# Tuning a minibinder against an AraC effector-binding domain

Target, an AraC effector-binding domain-containing protein from Bacillaceae: MSPNIIKKESFHLIGYSLPTNLHDEEEREVINQSIMQLKSVEGEIPNKVRDDILVLQIYPQMEQFNPFIKKERLIIGFEVSKLDQIPQNTNLYTIEENMYVKCKHRGNRTDIYKTYDYLYNNWLHQNRCVPLGYDMEVWNKNGESNICIAVNKIS

Starting minibinder, 65 residues: MIRERIAEAERELDEALANFPRIESFPFRALGEEGYLDLATYFETAQRLAARLQELRAELEEEER

Modelled complex:
């Protein structure tokens, strides 16, 4: 199915963030540990919108130059519809309302970089979608992923 | 003329969007410091040019009523 543009209202994530300074090997291990920990407390998270895990990736941005943009790179969590008590040692993140280019990735997760490359190097350009500097993966239980790139669509 | 400025702004935006830095290890941080700066520059440039184009279009709409 081809990419399509969706509007998503402000939403909340309950989970963990990863610092920007990790090596690839350390990052992979911390991501796996974070996912395992998140799953271990899943039953304590009220008001989940879905059982999928969201992986939010925040890219470096020129910002006149806020050093905080270099501290947080990944947020891994569950989306919740409202804020109630959250598990100990988890954090709350709120993402503003935005438009997204949504694309389903088919095939092995190890090939997901091909879908990102297609979107960022081709589809966004051809459709005048200005990326806003973050995207997210929605990991479902079937092993399929949806990629949502935050954009400003210019006609 | 304002329409000529709009056409130029559209071309500049389209050119900026076409120059997305290559990311070989997407989605995770396989980028070096130079790659991170290239991404930050790309996002800022594209967003600024989009804002400029929208400003020009708003000026045209006001002028034509």
């Amino acid at each position: 199915m081809s990419p399509n543009i969706i509007k998503k209202e402000s939403f909340h994530l309950i989970g963990y963030s990863l610092p920007t300074n990790l090596h690839d090997e350390e990052e992979r291990e911390v991501i796996n540990q974070s996912i395992m920990q998140l799953k271990s407390v899943e039953g304590e998270i009220p008001n989940k919108v879905r059982d999928d895990i969201l992986v939010l990736q925040i890219y470096p941005q020129m910002e006149q130059f806020n050093p905080f943009i270099k501290k947080e790179r990944l947020i891994i969590g569950f989306e919740v519809s409202k804020l109630d008590q959250i598990p100990q040692n988890t954090n709350l993140y709120t993402i503003e309302e935005n438009m997204y280019v949504k694309c389903k990735h088919r095939g092995n997760r190890t090939d997901i970089y091909k879908t990102y490359d297609y979107l960022y190097n081709n589809w966004l350009h051809q459709n005048r979608c200005v990326p806003l500097g973050y995207d997210m993966e929605v990991w479902n239980k079937n092993g399929e992923s949806n990629i949502c790139i935050a954009v400003n669509k210019i006609s | 003329m304002i329409r000529e400025r709009i056409a130029e702004a559209e071309r500049e935006l389209d050119e900026a969007l076409a120059n997305f830095p290559r990311i070989e290890s997407f989605p995770f941080r396989a980028l070096g410091e130079e790659g991170y700066l290239d991404l930050a520059t790309y996002f800022e440039t594209a967003q600024r040019l989009a804002a400029r184009l929208q400003e020009l279009r708003a000026e045209l709409e006001e002028e034509e009523r």

The site combined aromatic side chains (Y59, Y113, Y116, Y120), a largely nonpolar stretch from V130 to G133, and a loop carrying P60, Q61 and M62. The binder met it with two helices and a connecting loop. Helix 1 lay against target H125 and R128, the loop reached the tyrosines, and helix 2 ran from target P60 past P131 to I154.

All structures and outcomes here are a model's predictions, untested by experiment. Each mutant was built from and compared with the best design so far, called the template.

## 1. F43Q

F43Q was predicted to be strongly deleterious. In helix 2, F43 had rested against target Y59, P131 and G133, and with glutamine there the binder could not be placed reliably. A flexible, polar amide was probably a poor substitute for a flat ring on this nonpolar patch.

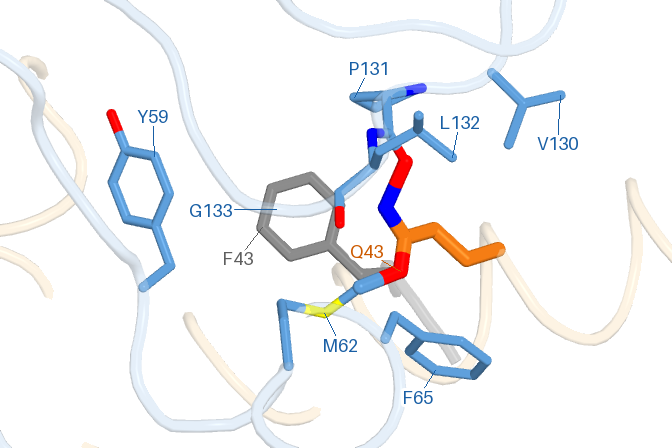
F43Q, with the old side chain in gray, the new one in orange, and target residues including Y59, P131 and G133 in blue. Throughout, dashed lines are the polar contacts of just the one model drawn; a bond that most other predictions lack is treated as absent in the text.

## 2. R22K

The loop mutation R22K came out neutral, so the template stayed. R22 had formed a salt bridge with target D117, whereas lysine made no lasting contact, suggesting that the bridge contributed little.

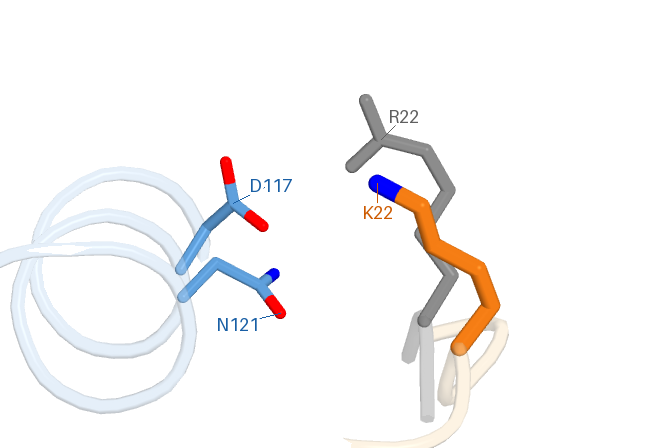
R22K beside target D117 and N121.

## 3. F26P/F28Q/L31K

Together, F26P/F28Q/L31K were predicted to be deleterious. Binder F26 had touched target Y59, Y113, Y116 and Y120, and proline kept none of these contacts. F28 had met target L74 and made a backbone hydrogen bond to R73, while glutamine only grazed target Q57. Position 31 had no steady partner before or after. Removing two rings at once may have cost too much nonpolar contact.

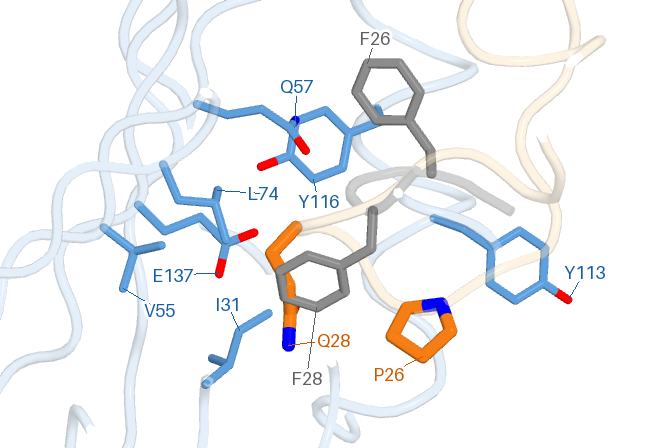
F26P and F28Q near target Q57, L74, Y113 and Y116.

## 4. L17H/F28A/L53Q

The prediction for L17H/F28A/L53Q was strongly deleterious, with no dependable binding arrangement. L17 had held helix 1 against target H125, R128 and V130, F28 had met target R73 and L74, and L53 had brushed target I154. Three hydrophobic side chains went at once, so none could be blamed alone.

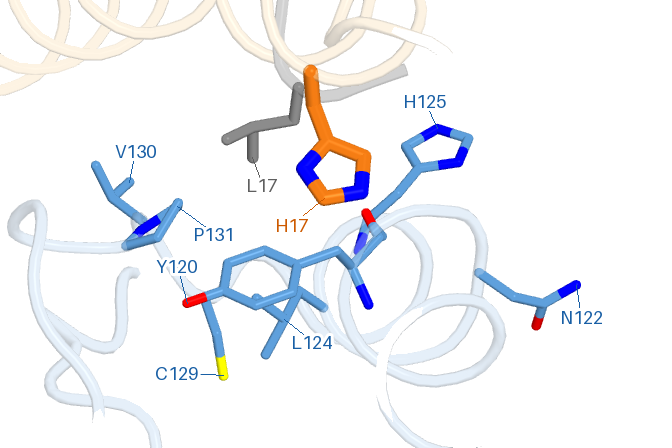
L17H, superimposed on the template's pose, near target Y120, H125 and V130.

## 5. L17Y/A18Q/A40M

L17Y/A18Q/A40M was also predicted to be strongly deleterious. Binder Y17 kept only target H125, which position 18 lost, while M40 added target M62 and F65 to alanine's contacts. The binder shifted, and its L13 left target R128 and I154. The larger side chains may have kept the helices from seating as before.

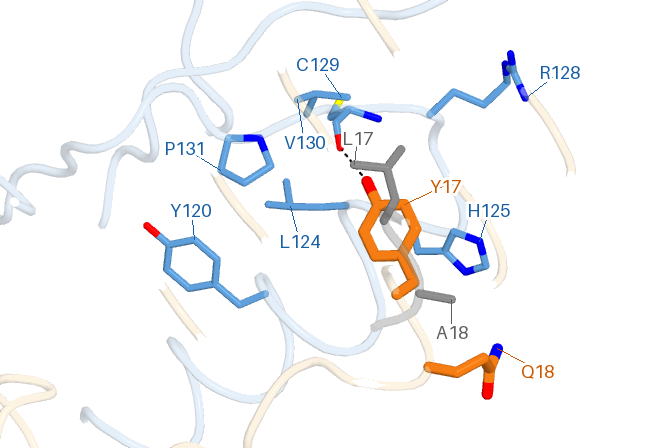
L17Y and A18Q with target H125, R128 and V130.

## 6. P27D

P27D had a neutral predicted effect and was not kept. Aspartate gave up proline's contacts with target Q57 and Y116, and binder F26 lost target Y113. These loop contacts appeared dispensable.

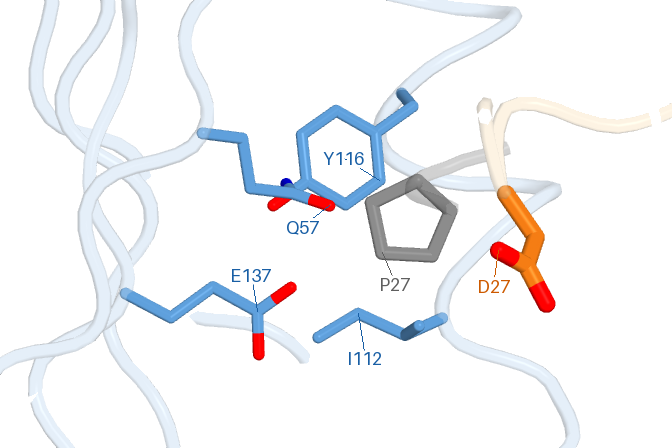
P27D near target Q57, I112 and Y116.

## 7. D14Y/A18G/F43W

Combining D14Y/A18G/F43W was strongly deleterious in the model. Y14 traded a salt bridge with target R128 for contact with H125, which binder G18 now scarcely reached. W43 kept phenylalanine's partners and added target Q61 and L132, but binder L13 and L17 both lost target R128. A loosened helix 1, perhaps made worse by flexible glycine, could explain the result, as could tryptophan's bulk.

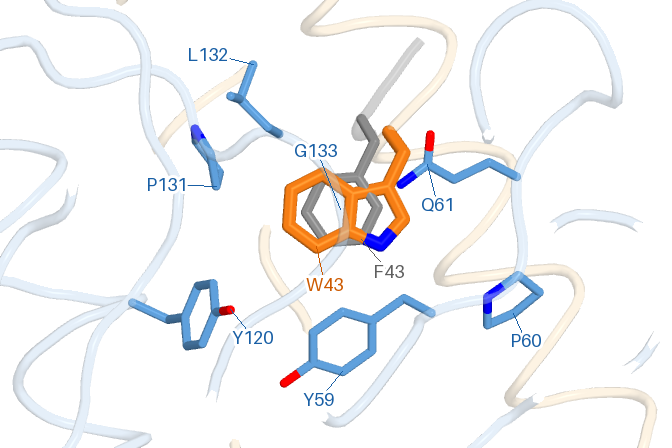
F43W among target Y59, Q61, P131, L132 and G133.

## 8. F26Y

F26Y was predicted to be neutral, leaving the template unchanged. The ring stayed against target Y59, Y113 and Y116 and exchanged Y120 for Q57. Binder F28 and Y36 lost their hydrogen bonds to target R73 without an evident net cost.

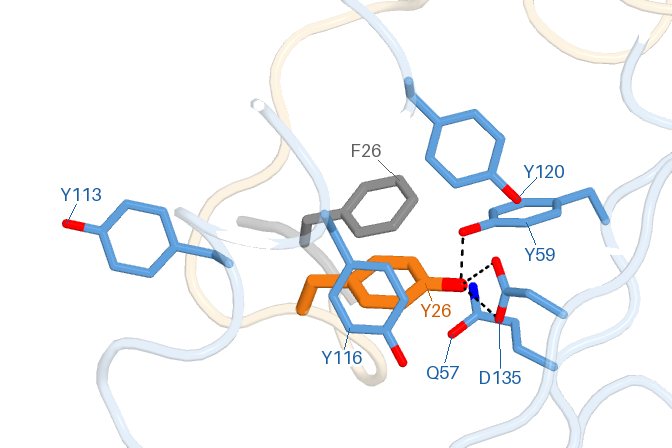
F26Y amid target Q57, Y59, Y113 and Y116.

## 9. F26K

The prediction for F26K was neutral too, and it was not adopted. Lysine merely skimmed target I112 and Y113 where phenylalanine had nestled among the tyrosines. The contacts did not explain why this loss was tolerated.

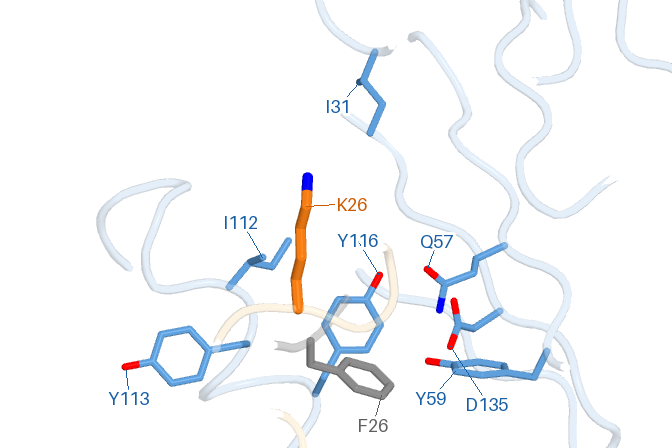
F26K near target Y59, I112, Y113 and Y116.

## 10. F20G/F26E/F43R

F20G/F26E/F43R was predicted to be strongly deleterious, and no convincing complex emerged. It removed the rings facing target Y120, the wider tyrosine cluster and the P131 patch. Given the F43Q result, arginine at binder position 43 was a plausible cause, though it was not tested alone.

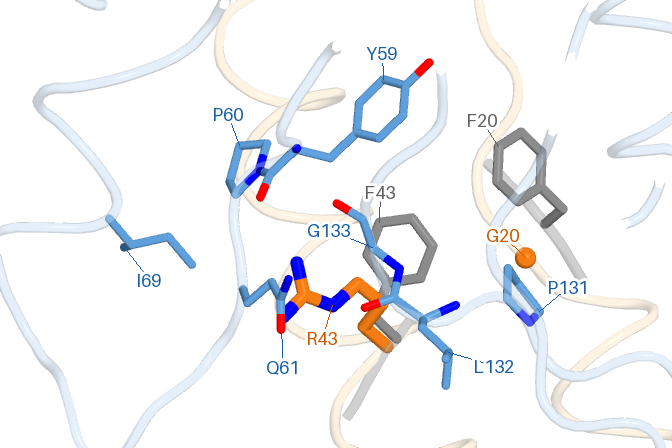
F43R and F20G, overlaid on the template's pose, with target Y59, P131 and G133.

## 11. L13A/L17E/F26W

The model found L13A/L17E/F26W strongly deleterious and could not settle on a placement. The two leucines had covered target H125, R128, V130 and I154. Shrinking one and charging the other probably spoiled the nonpolar face of helix 1, although tryptophan among the target's tyrosines may also have mattered.

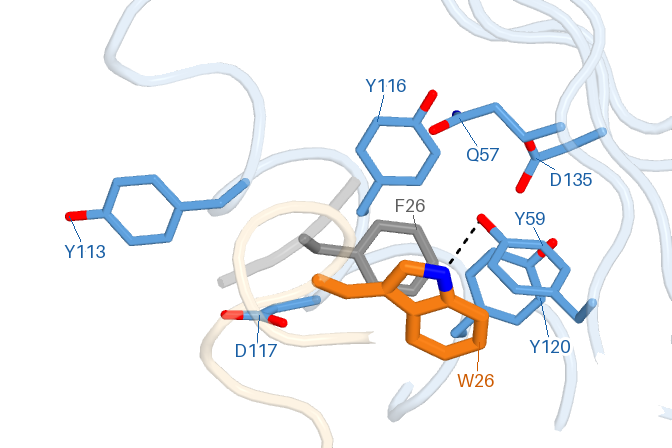
F26W with target Y59, Y113, Y116 and Y120.

## 12. L17G/F26N/Q54N

A strongly deleterious prediction followed for L17G/F26N/Q54N, again without a trustworthy complex. The mutant stripped away the leucine beside target V130, removed the loop ring among the tyrosines, and shortened the side chain against target I154. Suspicion again fell on binder L17, but only from combined mutations.

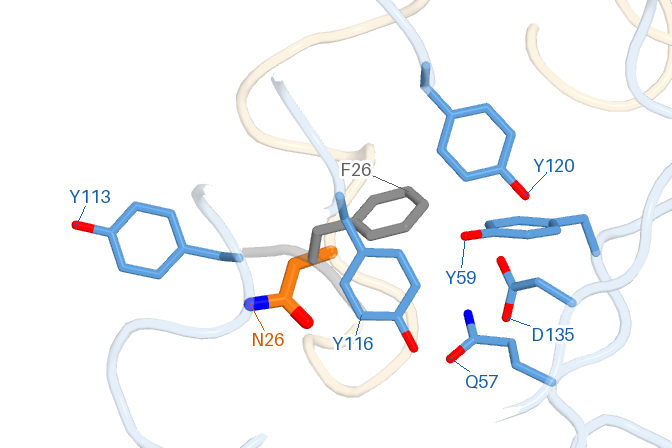
F26N with target Q57, Y59, Y116 and Y120.

## 13. F26E

Alone, F26E was predicted to be neutral and was not retained. Of phenylalanine's contacts with the target's tyrosines, only a faint one with Y113 remained. The collapse of mutant 10 therefore probably required F20G, F43R or both.

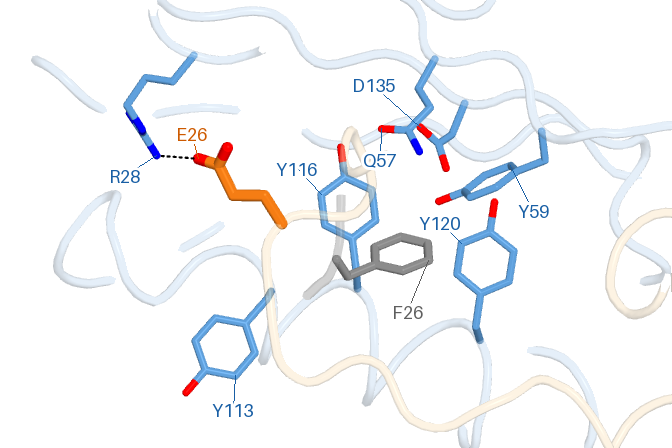
F26E near target Y59, Y113, Y116 and Y120.

## 14. E24Q/Y36K/E44D

E24Q/Y36K/E44D was predicted to be beneficial and became the template. In helix 2, K36 still leaned on target P60 but replaced a hydrogen bond to R73 with a salt bridge to E72. D44 kept the contact with target M62, and loop position 24 still had no steady partner. The loop also lost contacts with target R73, Y116 and D117.

Lysine can lay its carbon chain on a proline while pairing its charge with a glutamate, which may have helped. So might the binder's reduced negative charge, and no single mutation could be credited.

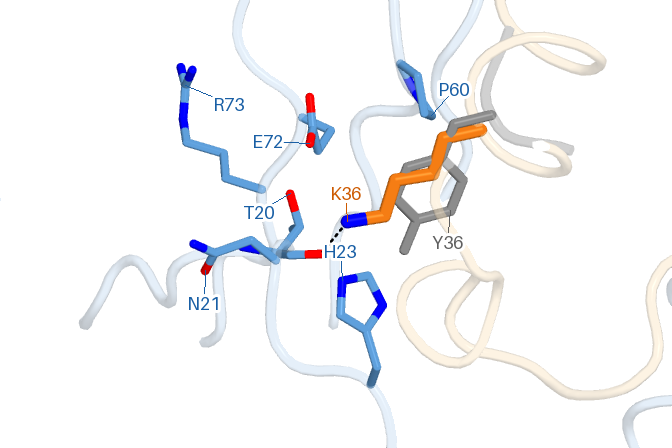
Y36K beside target P60, E72 and R73.

## 15. F43D

On the new template, F43D was predicted to be strongly deleterious. With the ring gone from target Y59, P131 and G133, the binder again had no reliable placement. Burying a short, charged side chain on that patch would likely be costly.

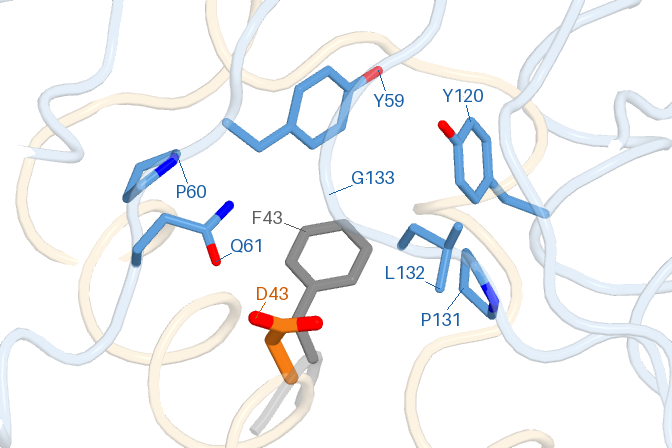
F43D, superimposed on the template's pose, with target Y59, P131 and G133.

## 16. E10D/A18E/F20L

E10D/A18E/F20L came out deleterious. D10 gained a salt bridge with target R128 and E18 stayed on target H125, while L20 kept target Y120 but lost N121. Elsewhere, binder L13 left target R128, K36 lost its bridge to target E72, and Q47 lost a hydrogen bond to the backbone of target L132. These scattered losses may have outweighed the new charge pair.

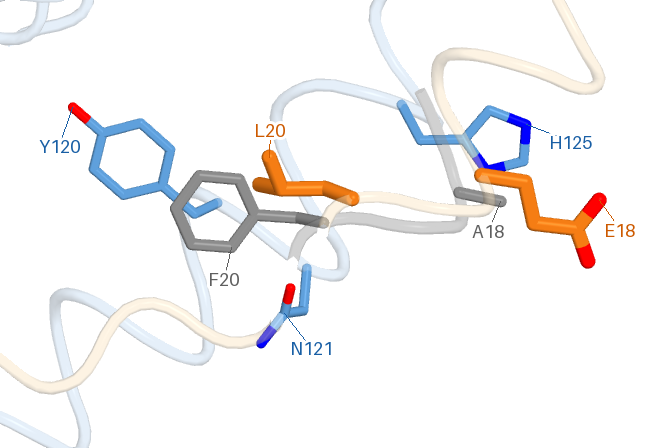
F20L and A18E near target Y120, N121 and H125.

## 17. F28Q

F28Q was predicted to be beneficial and was carried forward. In the template, F28 now lay against target T20, I58, Y59, P60 and E72, whereas glutamine sat against I112 and Y113. Binder P27 moved from target Q57 to Y59 and Y116, and binder A30 reached target D24, suggesting a better-seated loop.

Binder K36 lost its salt bridge, so that pair was apparently not essential. F28Q had also been part of deleterious mutant 3, a reminder that a group's outcome need not hold for one member on another template.

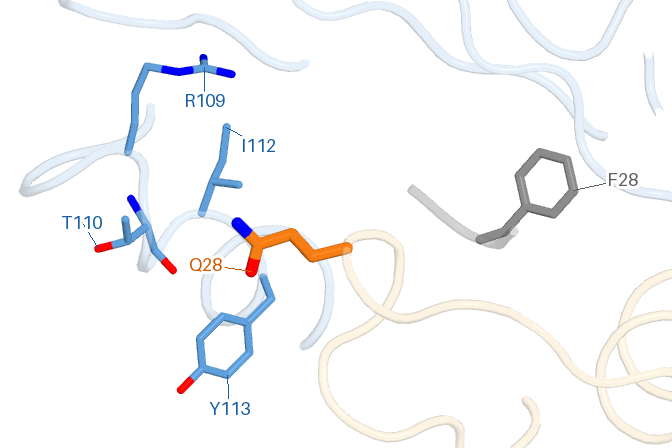
F28Q, with the previous binder overlaid on the new pose, near target I112 and Y113.

## 18. A40I

The predicted effect of A40I was strongly deleterious. Isoleucine kept target P60 and Q61 and added M62, but the binder's loop rearranged: F20, S25 and P27 lost target N121, Y113 and Y59, respectively, despite new contacts with target Q57 and D117. As may have happened with A40M, extra bulk probably disturbed a close fit.

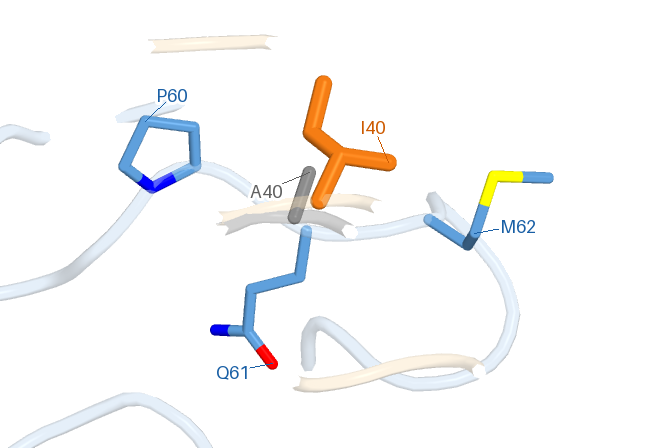
A40I against target P60, Q61 and M62.

## The final design and what the target wants

The best design was mutant 17, carrying E24Q/F28Q/Y36K/E44D. It was predicted to be far better than the start, with a confidently modelled interface.

Final sequence: MIRERIAEAERELDEALANFPRIQSFPQRALGEEGKLDLATYFDTAQRLAARLQELRAELEEEER

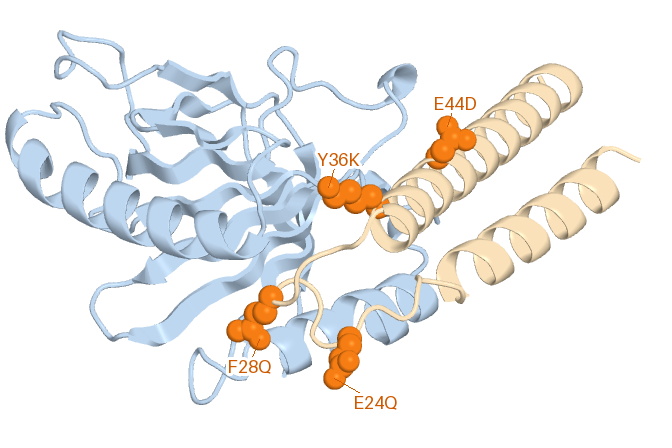
The final complex, with the target in pale blue, the binder in pale orange, and side chains that differ from the start as orange spheres.

The predictions favored phenylalanine at binder position 43, against target Y59, P131 and G133, and a small alanine at 40, against target P60 and Q61. They also supported keeping leucine at 17 beside target H125, R128 and V130 and, more tentatively, binder L13 and F20, although all three were changed only in combinations.

The rest of the tested loop was more forgiving. Binder position 26 accepted tyrosine, lysine or glutamate, and glutamine was preferred to phenylalanine at 28 once Q24, K36 and D44, favored as a set, were in place.

The changes to avoid, by these predictions, were polar or charged residues at 43, added bulk at 40, and combinations that disturbed the leucine face of helix 1.